User: The target is a thiol:disulfide interchange protein from Oxalobacteraceae, possibly a single domain of it: MFIKLSLPAALLGLALGGSVHAATPATPAKPLKPYADVEKAVAPLLGNVPIEKISPSKFGTLLEVVTPRGLIYTDKTGSFVLFDVTAIDTRTQENLTEQRNNELGKFEFADLPLKDAIKTVRGDGSRVIATFEDPNCGYCRKLIGELKKVDNLTVYTFLVPIMAADSAVKSAAILCSPDPAKTWVSHMTDNSPLPAATDCATPLERNAALYHKLRLNGTPAILFQSNTRTPGYIPAERIEARLAGGK

The starting design is a 63-residue minibinder: MSLEERFERFLRRHPELFEIVRRFFRENPDFFRGFSGFFDDDDDEDELIRRYMYRIWFRYFPD

Predicted starting complex, target first:
Amino acid sequence: MFIKLSLPAALLGLALGGSVHAATPATPAKPLKPYADVEKAVAPLLGNVPIEKISPSKFGTLLEVVTPRGLIYTDKTGSFVLFDVTAIDTRTQENLTEQRNNELGKFEFADLPLKDAIKTVRGDGSRVIATFEDPNCGYCRKLIGELKKVDNLTVYTFLVPIMAADSAVKSAAILCSPDPAKTWVSHMTDNSPLPAATDCATPLERNAALYHKLRLNGTPAILFQSNTRTPGYIPAERIEARLAGGK
Amino acid sequence: MSLEERFERFLRRHPELFEIVRRFFRENPDFFRGFSGFFDDDDDEDELIRRYMYRIWFRYFPD
């Protein structure tokens, strides 16, 4: 695990004004919305992305700022913003920020829009996983090799354009090809050239929205029928163990 | 407007950020090596800076 400090939030924080929607259907008369000053300070950094909630975090004196695009953290006055935080409880070794993302990104595997994914099948395909991957992702290339070792598996791969600026063009070339599964595997395994992008409708914007809704923080992400996920790459032996233990 | 075009617009609106990230990578070689390891191709420094900025932008600032 890494604390990936973005090159300070303040350096990227040339913010656009944003509207914040924070409605409480409260019945009782209560004080004014807490953290209004913090919200005012932070919201311009987020542009059009709304702040859903500001509350104390599980660690230290930092405040948690929940947005539909992810969790960010700030101090009690909104004087700085931390992006891409990983917080580990030193006593329990628990990953506190991952736990919060898992809480906010709870999902039902049965509700996944599998029609938007690339489907690959090995053996009888009786066991099923979903992945979120990007053609520019090195660990995604490693995962495709590991998945060849896992028999009787159907993989639904949602392409998301998160790793580099040309990820969307590469993904579209794959999704718009005559056989997206073959194009995907060939490109990731053999670095086969991608066809020229065509102007076909792709699910990339829906996949990106789903990626954010699930609070995923990288690629590859692996989702299991047990409604659990991995935060990243795991090798074939660990995938087999997960499939055996909870399907 | 494509994601790539929107990202390029962001870079044009914040021209100083590219050089700030370059300085950060050069001053923090362990972080740079860790970040470059997410890709298995032999990209130059400028491309890695763009990829780093893109990941932050896509996550938090894409509009």
């Amino acid at each position: 695990m890494f604390i990936k400090l973005s090159l300070p939030a303040a350096l990227l924080g040339l913010a656009l004004g944003g509207s914040v929607h924070a409605a409480t259907p409260a019945t009782p008369a209560k004080p004014l919305k807490p953290y209004a000053d913090v919200e005012k300070a932070v919201a311009p950094l987020l542009g059009n992305v709304p702040i859903e909630k500001i509350s104390p975090s599980k660690f230290g004196t930092l405040l948690e700022v929940v947005t539909p695009r992810g969790l960010i953290y700030t101090d009690k006055t909104g004087s700085f913003v931390l992006f891409d935080v990983t917080a580990i409880d030193t006593r329990t070794q628990e990953n506190l920020t991952e736990q919060r993302n898992n809480e906010l990104g709870k999902f039902e595997f049965a509700d996944l829009p599998l029609k938007d994914a690339i489907k690959t099948v090995r053996g009888d395909g009786s066991r099923v996983i979903a992945t979120f991957e990007d053609p520019n992702c090195g660990y995604c290339r490693k995962l495709i090799g590991e998945l060849k070792k896992v028999d009787n598996l159907t993989v639904y791969t949602f392409l998301v354009p998160i790793m580099a600026a040309d990820s969307a063009v590469k993904s579209a070339a794959i999704l718009c090809s005559p056989d997206p599964a073959k194009t995907w595997v060939s490109h990731m395994t053999d670095n086969s050239p991608l066809p020229a992008a065509t102007d076909c409708a792709t699910p990339l914007e829906r996949n990106a929205a789903l990626y954010h809704k699930l609070r995923l923080n990288g690629t590859p992400a692996i989702l299991f029928q047990s409604n659990t996920r991995t935060p990243g790459y795991i090798p074939a032996e660990r995938i087999e163990a997960r499939l055996a233990g909870g399907k | 407007m494509s994601l790539e075009e929107r990202f390029e617009r962001f870079l044009r609106r914040h021209p100083e950020l590219f050089e700030i990230v370059r300085r950060f990578f050069r001053e923090n070689p362990d972080f740079f090596r860790g970040f470059s390891g997410f890709f298995d191709d032999d990209d130059d420094e400028d491309e890695l800076i763009r990829r780093y900025m893109y990941r932050i932008w896509f996550r938090y600032f894409p509009d």

Where does it sit on the target?

Reply: Mainly against the target's loop from P161 to A165, which the binder reaches with its first helix, its fourth helix and F39. The binder's C-terminal end meets target R69, F83, D84, H212 and N217, while binder residues 38 and 40 lie by target G138, Y139 and R141. Every structure and outcome here is computed, so a swap is judged by how its predicted interface scores, with no assay behind the verdict.

User: Binder F38, in the third helix, rests on target K4 and Y139 and shares a backbone hydrogen bond with G138. What does F38L do?

Reply: It scores above the start and becomes the working design. L38 keeps the G138 bond and the Y139 packing but no longer reaches K4. A smaller hydrophobic side chain seems sufficient here, though the contacts don't explain why it helps.

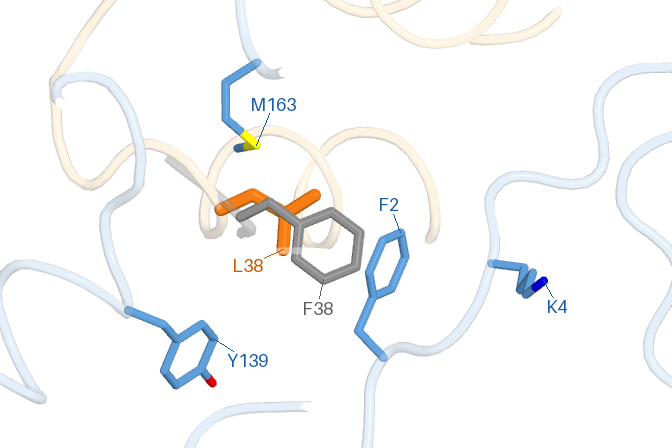
F38L near target F2, K4, Y139 and M163, with the old side chain in gray, the new one in orange and target residues in blue. Each close-up shows one of several predicted models, with close polar atoms joined by dashes; the text counts only contacts that most of the models share.

User: Binder H14 sits in a loop with no consistent target contact. How does H14N fare?

Reply: The variant scores about level with the working design, so H14 stays. Asparagine finds no lasting partner either, which probably leaves the interface indifferent to the swap.

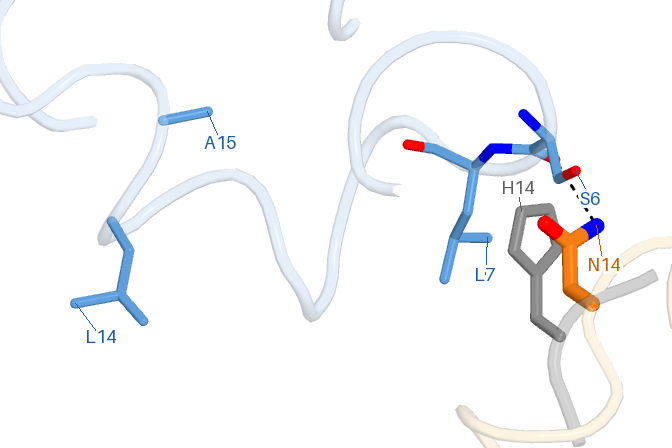
H14N, shown with target S6, L7, L14 and A15.

User: In the binder's first helix, L3 leans on target P161. What about L3F?

Reply: This scores above the working design and is carried forward. F3 holds on to P161 and extends to target A168, L204, E205 and A208, so the larger ring likely fills a mostly nonpolar hollow that leucine leaves open. Binder R6 also gains a salt bridge with E205, Y54 packs against P161, and F58 reaches A208, although R59 loses its hydrogen bond to the backbone of target L216.

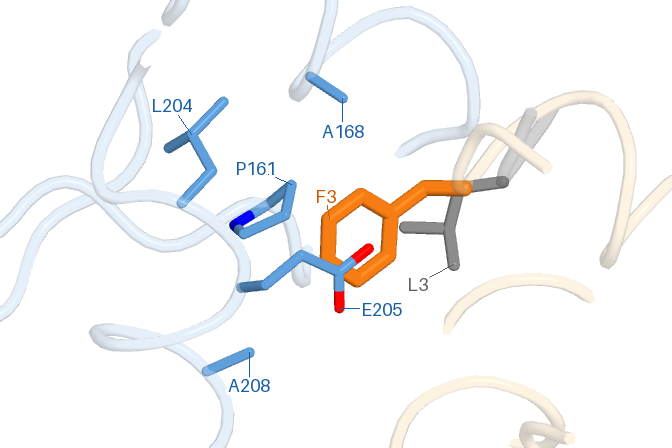
L3F among target P161, A168, L204, E205 and A208.

User: F39, in a binder loop, lies against target M163. What happens with F39V?

Reply: It scores below the working design, which keeps F39. Valine only grazes target N136 and M163, and neighbouring L38 loses its backbone bond to G138. The short, branched side chain probably cannot reach far enough to steady this loop on the target.

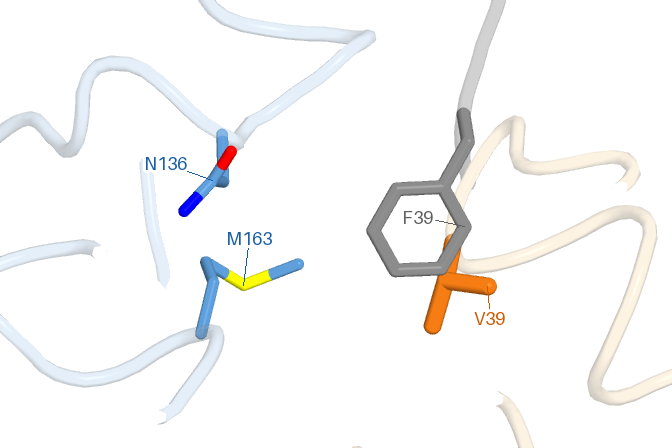
F39V beside target N136 and M163.

User: With F3 in place, binder H14 still has no regular partner. What does H14N do in this background?

Reply: The result is essentially a tie, and the swap is left out. N14 brushes target L5 and the binder's modelled position shifts, but neither seems to add anything useful.

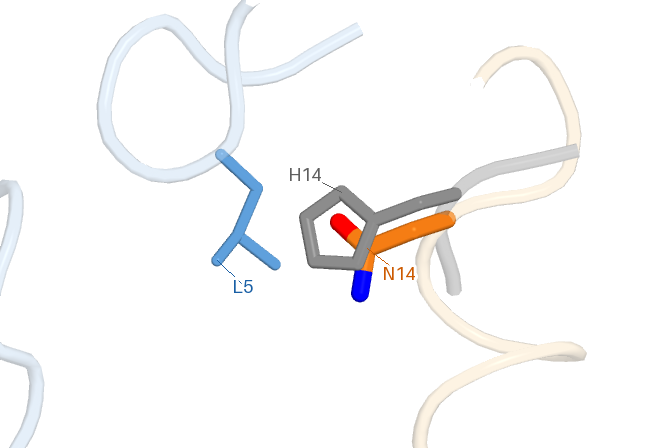
H14N with target L5.

User: Binder E4, in the first helix, touches target A165. E4R reverses its charge, so how does that come out?

Reply: It scores neither above nor below by any clear margin, so E4 remains. R4 lies against target D166 instead. Despite the opposite charges, no salt bridge appears, which may be why nothing is gained.

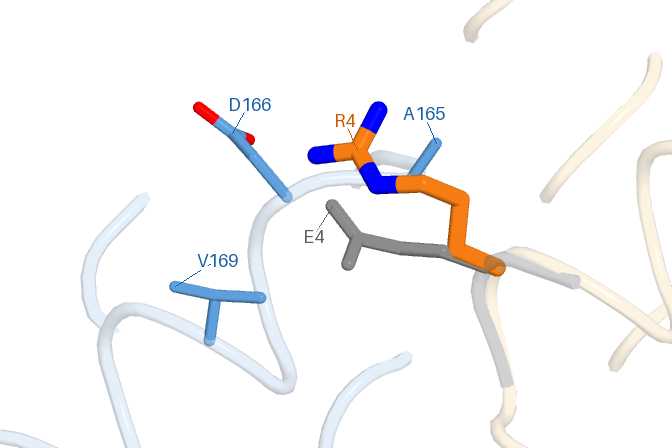
E4R near target A165, D166 and V169.

User: Back to loop residue F39 and its contact with target M163. What about F39Y?

Reply: The variant scores above the working design and takes its place. Y39 still packs on M163, adds target N136, and hydrogen bonds to the M163 backbone. Set beside the valine result, this suggests that the ring supplies the reach and the hydroxyl adds a polar anchor.

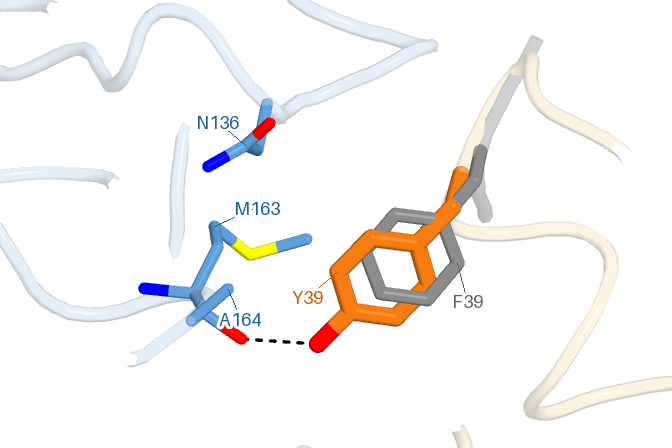
F39Y with target N136, M163 and A164.

User: S36, in the binder's third helix, makes no sustained contact with the target. Does S36A change anything?

Reply: The score hardly moves, and S36 is retained. Alanine also stays clear of the target, so losing the hydroxyl presumably costs the interface nothing. Elsewhere, binder Y60 picks up packing against target D84, with no evident benefit.

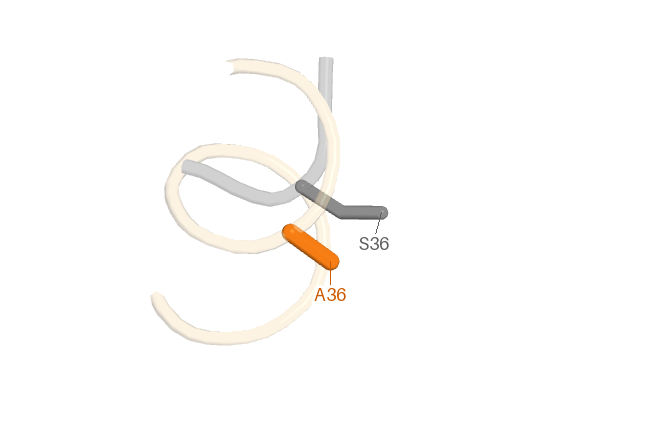
S36A, with no target residue close enough to be drawn.

User: Binder F31, in the same helix, also lacks a stable target contact. And F31V?

Reply: It comes out on a par with the working design and is not adopted. V31 skims target L5, and binder Y52 settles against target L7. These contacts with the target's N-terminal stretch appear to count for little.

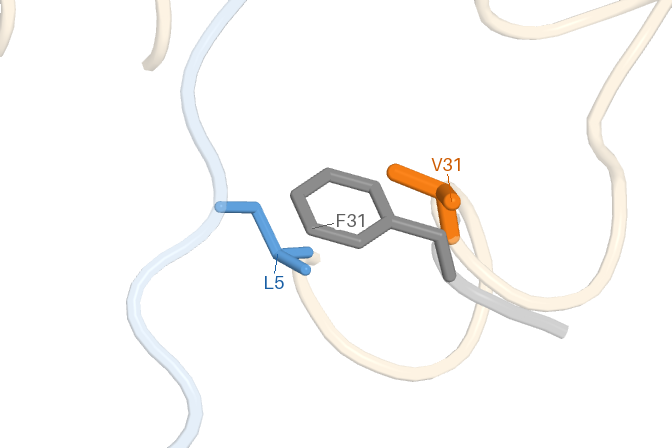
F31V next to target L5.

User: D63 ends the binder chain and has no fixed partner on the target. How does D63P do?

Reply: About the same, so D63 stays. Proline makes glancing contact with target N48, and binder Y52 again meets L7. The terminal residue is probably too peripheral for its charge or flexibility to matter much.

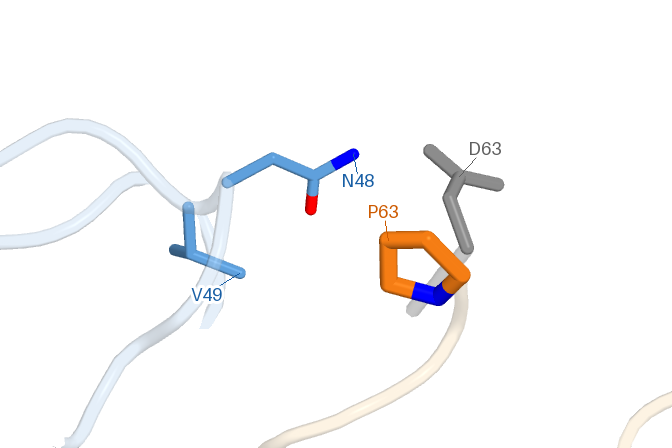
D63P near target N48 and V49.

User: In the binder's fourth helix, F58 packs among target P161, I162, A208, Y211 and H212, and its backbone hydrogen bonds to H212. What does F58L give?

Reply: A score below the working design, so the swap is dropped. Of that packing, leucine keeps only I162, and its backbone bonds to target R69 instead. Binder F3 loses L204 and D40 loses its salt bridge with R141, while new contacts between binder D63 and target N48 do not compensate. Leucine seems too small to span this pocket.

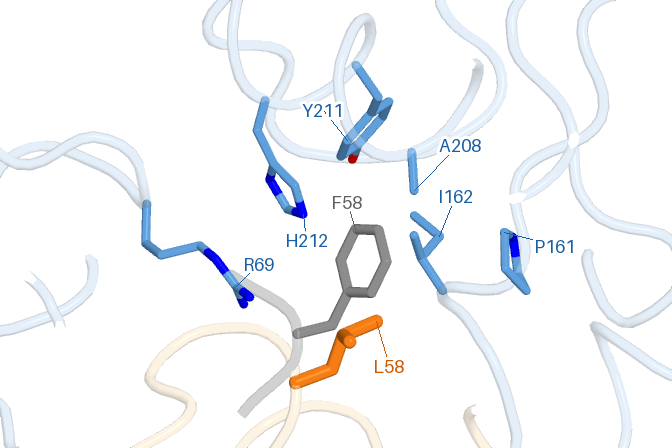
F58L with target R69, P161, I162, A208, Y211 and H212.

User: One helical turn earlier, binder Y54 lies along the target from P161 through A165 and hydrogen bonds to the P161 backbone. How about Y54W?

Reply: Tryptophan scores below tyrosine, and Y54 is kept. W54 bonds to the backbones of P161 and A164 and still packs on those residues and A165, but it loses I162 and M163. Binder F7 also comes off A165. The bulkier ring probably fits the loop less closely, and the added hydrogen bond does not make up for that.

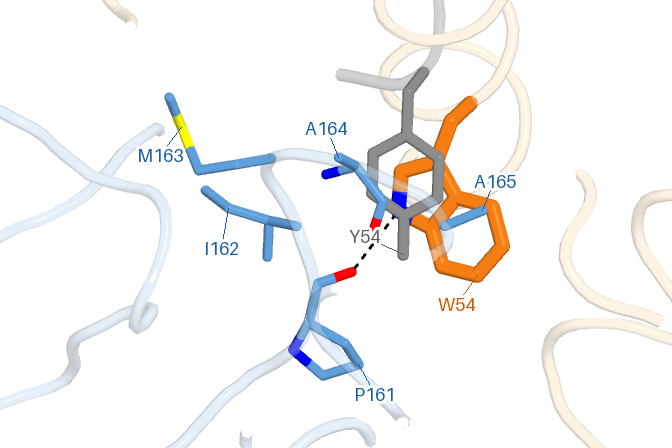
Y54W against target P161, I162, M163, A164 and A165.

User: Binder R59, also in the fourth helix, now forms a salt bridge with target D84, and both packs on and hydrogen bonds to N217. What does R59K do?

Reply: The two score about equally, and the working design keeps arginine. Lysine preserves the salt bridge and the hydrogen bond, giving up only the packing on N217. A long, positively charged hydrogen bond donor appears to be what counts.

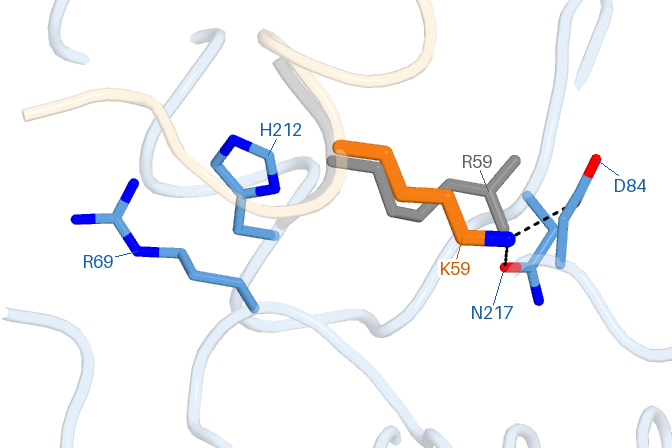
R59K among target R69, D84, H212 and N217.

User: Binder F3 sits against target P161, A168, L204, E205 and A208. What follows from F3N?

Reply: That variant scores below the working design and is set aside. Asparagine makes only faint contact with P161 and A168. Binder R51 loses A164, and F58 loses both Y211 and its backbone bond to H212. Binder I20 gains target L11, and F35 and L38 gain L5, without rescuing the result. A small polar side chain likely leaves the hollow empty and unsettles the packing nearby.

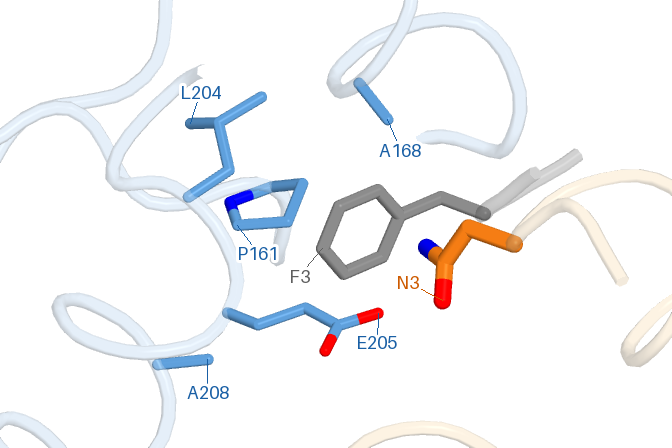
F3N with target P161, A168, L204, E205 and A208.

User: P62, in the binder's C-terminal tail, rests on target R69. What is the outcome of P62M?

Reply: It scores above the working design, and the swap is carried forward. M62 makes a backbone hydrogen bond to R69 and packs on target A208 and H212, which also border binder F58. The long, flexible side chain probably extends that hydrophobic cluster, and removing the proline ring may let the backbone adjust.

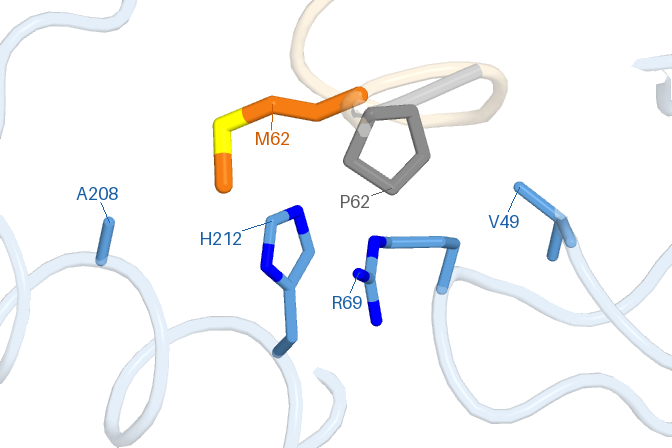
P62M near target V49, R69, A208 and H212.

User: Binder R51, in the fourth helix, packs against target A164. How does R51M compare?

Reply: It scores below, so R51 stays. Methionine still touches A164, but binder Y39 loses target N136. Arginine might help position the binder loop carrying Y39, though the contacts alone don't establish the cause.

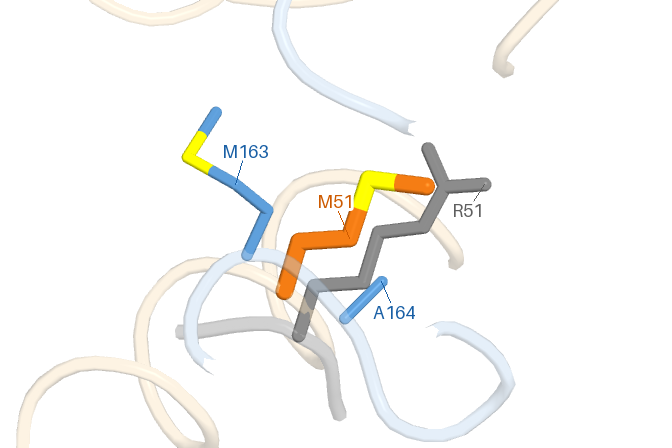
R51M beside target M163 and A164.

User: Binder F58 still occupies the pocket of target P161, I162, A208, Y211 and H212, with its backbone bonded to H212. What about F58Y?

Reply: This variant scores far below the working design, and phenylalanine remains. Y58 touches the same residues, but the backbone bond to H212 is gone, and binder M62 now packs on R69. Those changes hardly explain so large a drop. One possibility is that the hydroxyl is crowded, or buried without a hydrogen bond partner, in a pocket suited to a plain ring.

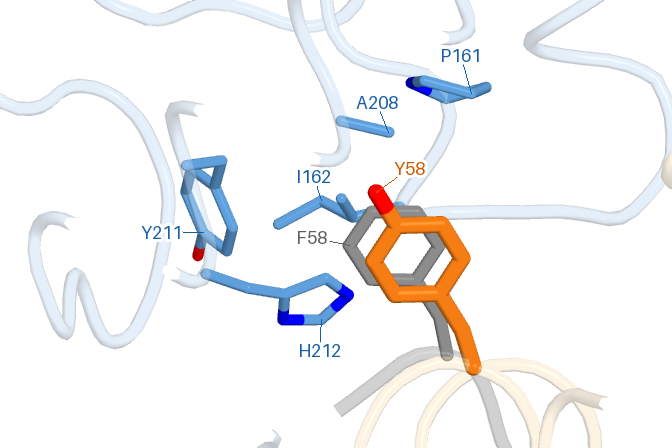
F58Y among target P161, I162, A208, Y211 and H212.

User: Which design comes out best overall?

Reply: The one combining F38L, L3F, F39Y and P62M, which scores far above the start and has a confidently predicted interface: MSFEERFERFLRRHPELFEIVRRFFRENPDFFRGFSGLYDDDDDEDELIRRYMYRIWFRYFMD

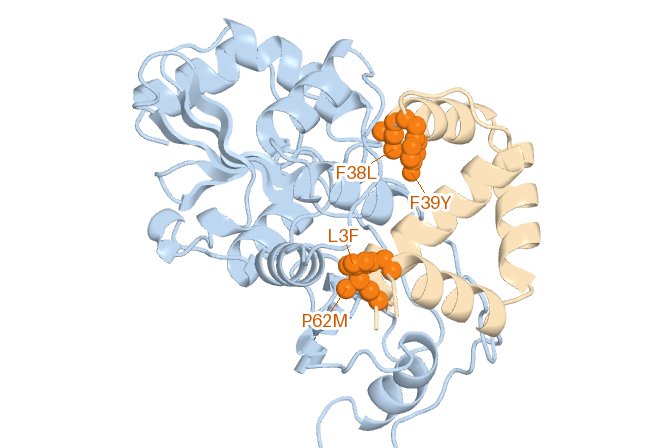
The whole final complex, with the target in pale blue, the binder in pale orange and the side chains that differ from the start as orange spheres.

User: So what does this target want from a binder?

Reply: The predictions favor well-fitted aromatic side chains around the target's P161 to A165 loop and the helix running from L204 to H212. Binder position 3 does best with phenylalanine, ahead of leucine or asparagine. Position 58 also favors phenylalanine, with methionine at 62 packing alongside. Tyrosine suits positions 39 and 54, where it combines packing with a hydrogen bond to the target loop's backbone.

Around that core, the predictions favor leucine over phenylalanine at 38, arginine over methionine at 51, and either arginine or lysine at 59, facing target D84. Binder R6 and D40 form salt bridges with target E205 and R141, and Y60 and F61 cover target F83, but no swap tests them. The swaps tried at 4, 14, 31, 36 and 63 make little difference.

The changes the predictions argue against are shrinking the side chains at 3, 39 or 58, enlarging 54 to tryptophan, replacing R51 with methionine and, most of all, adding a hydroxyl to the ring at 58.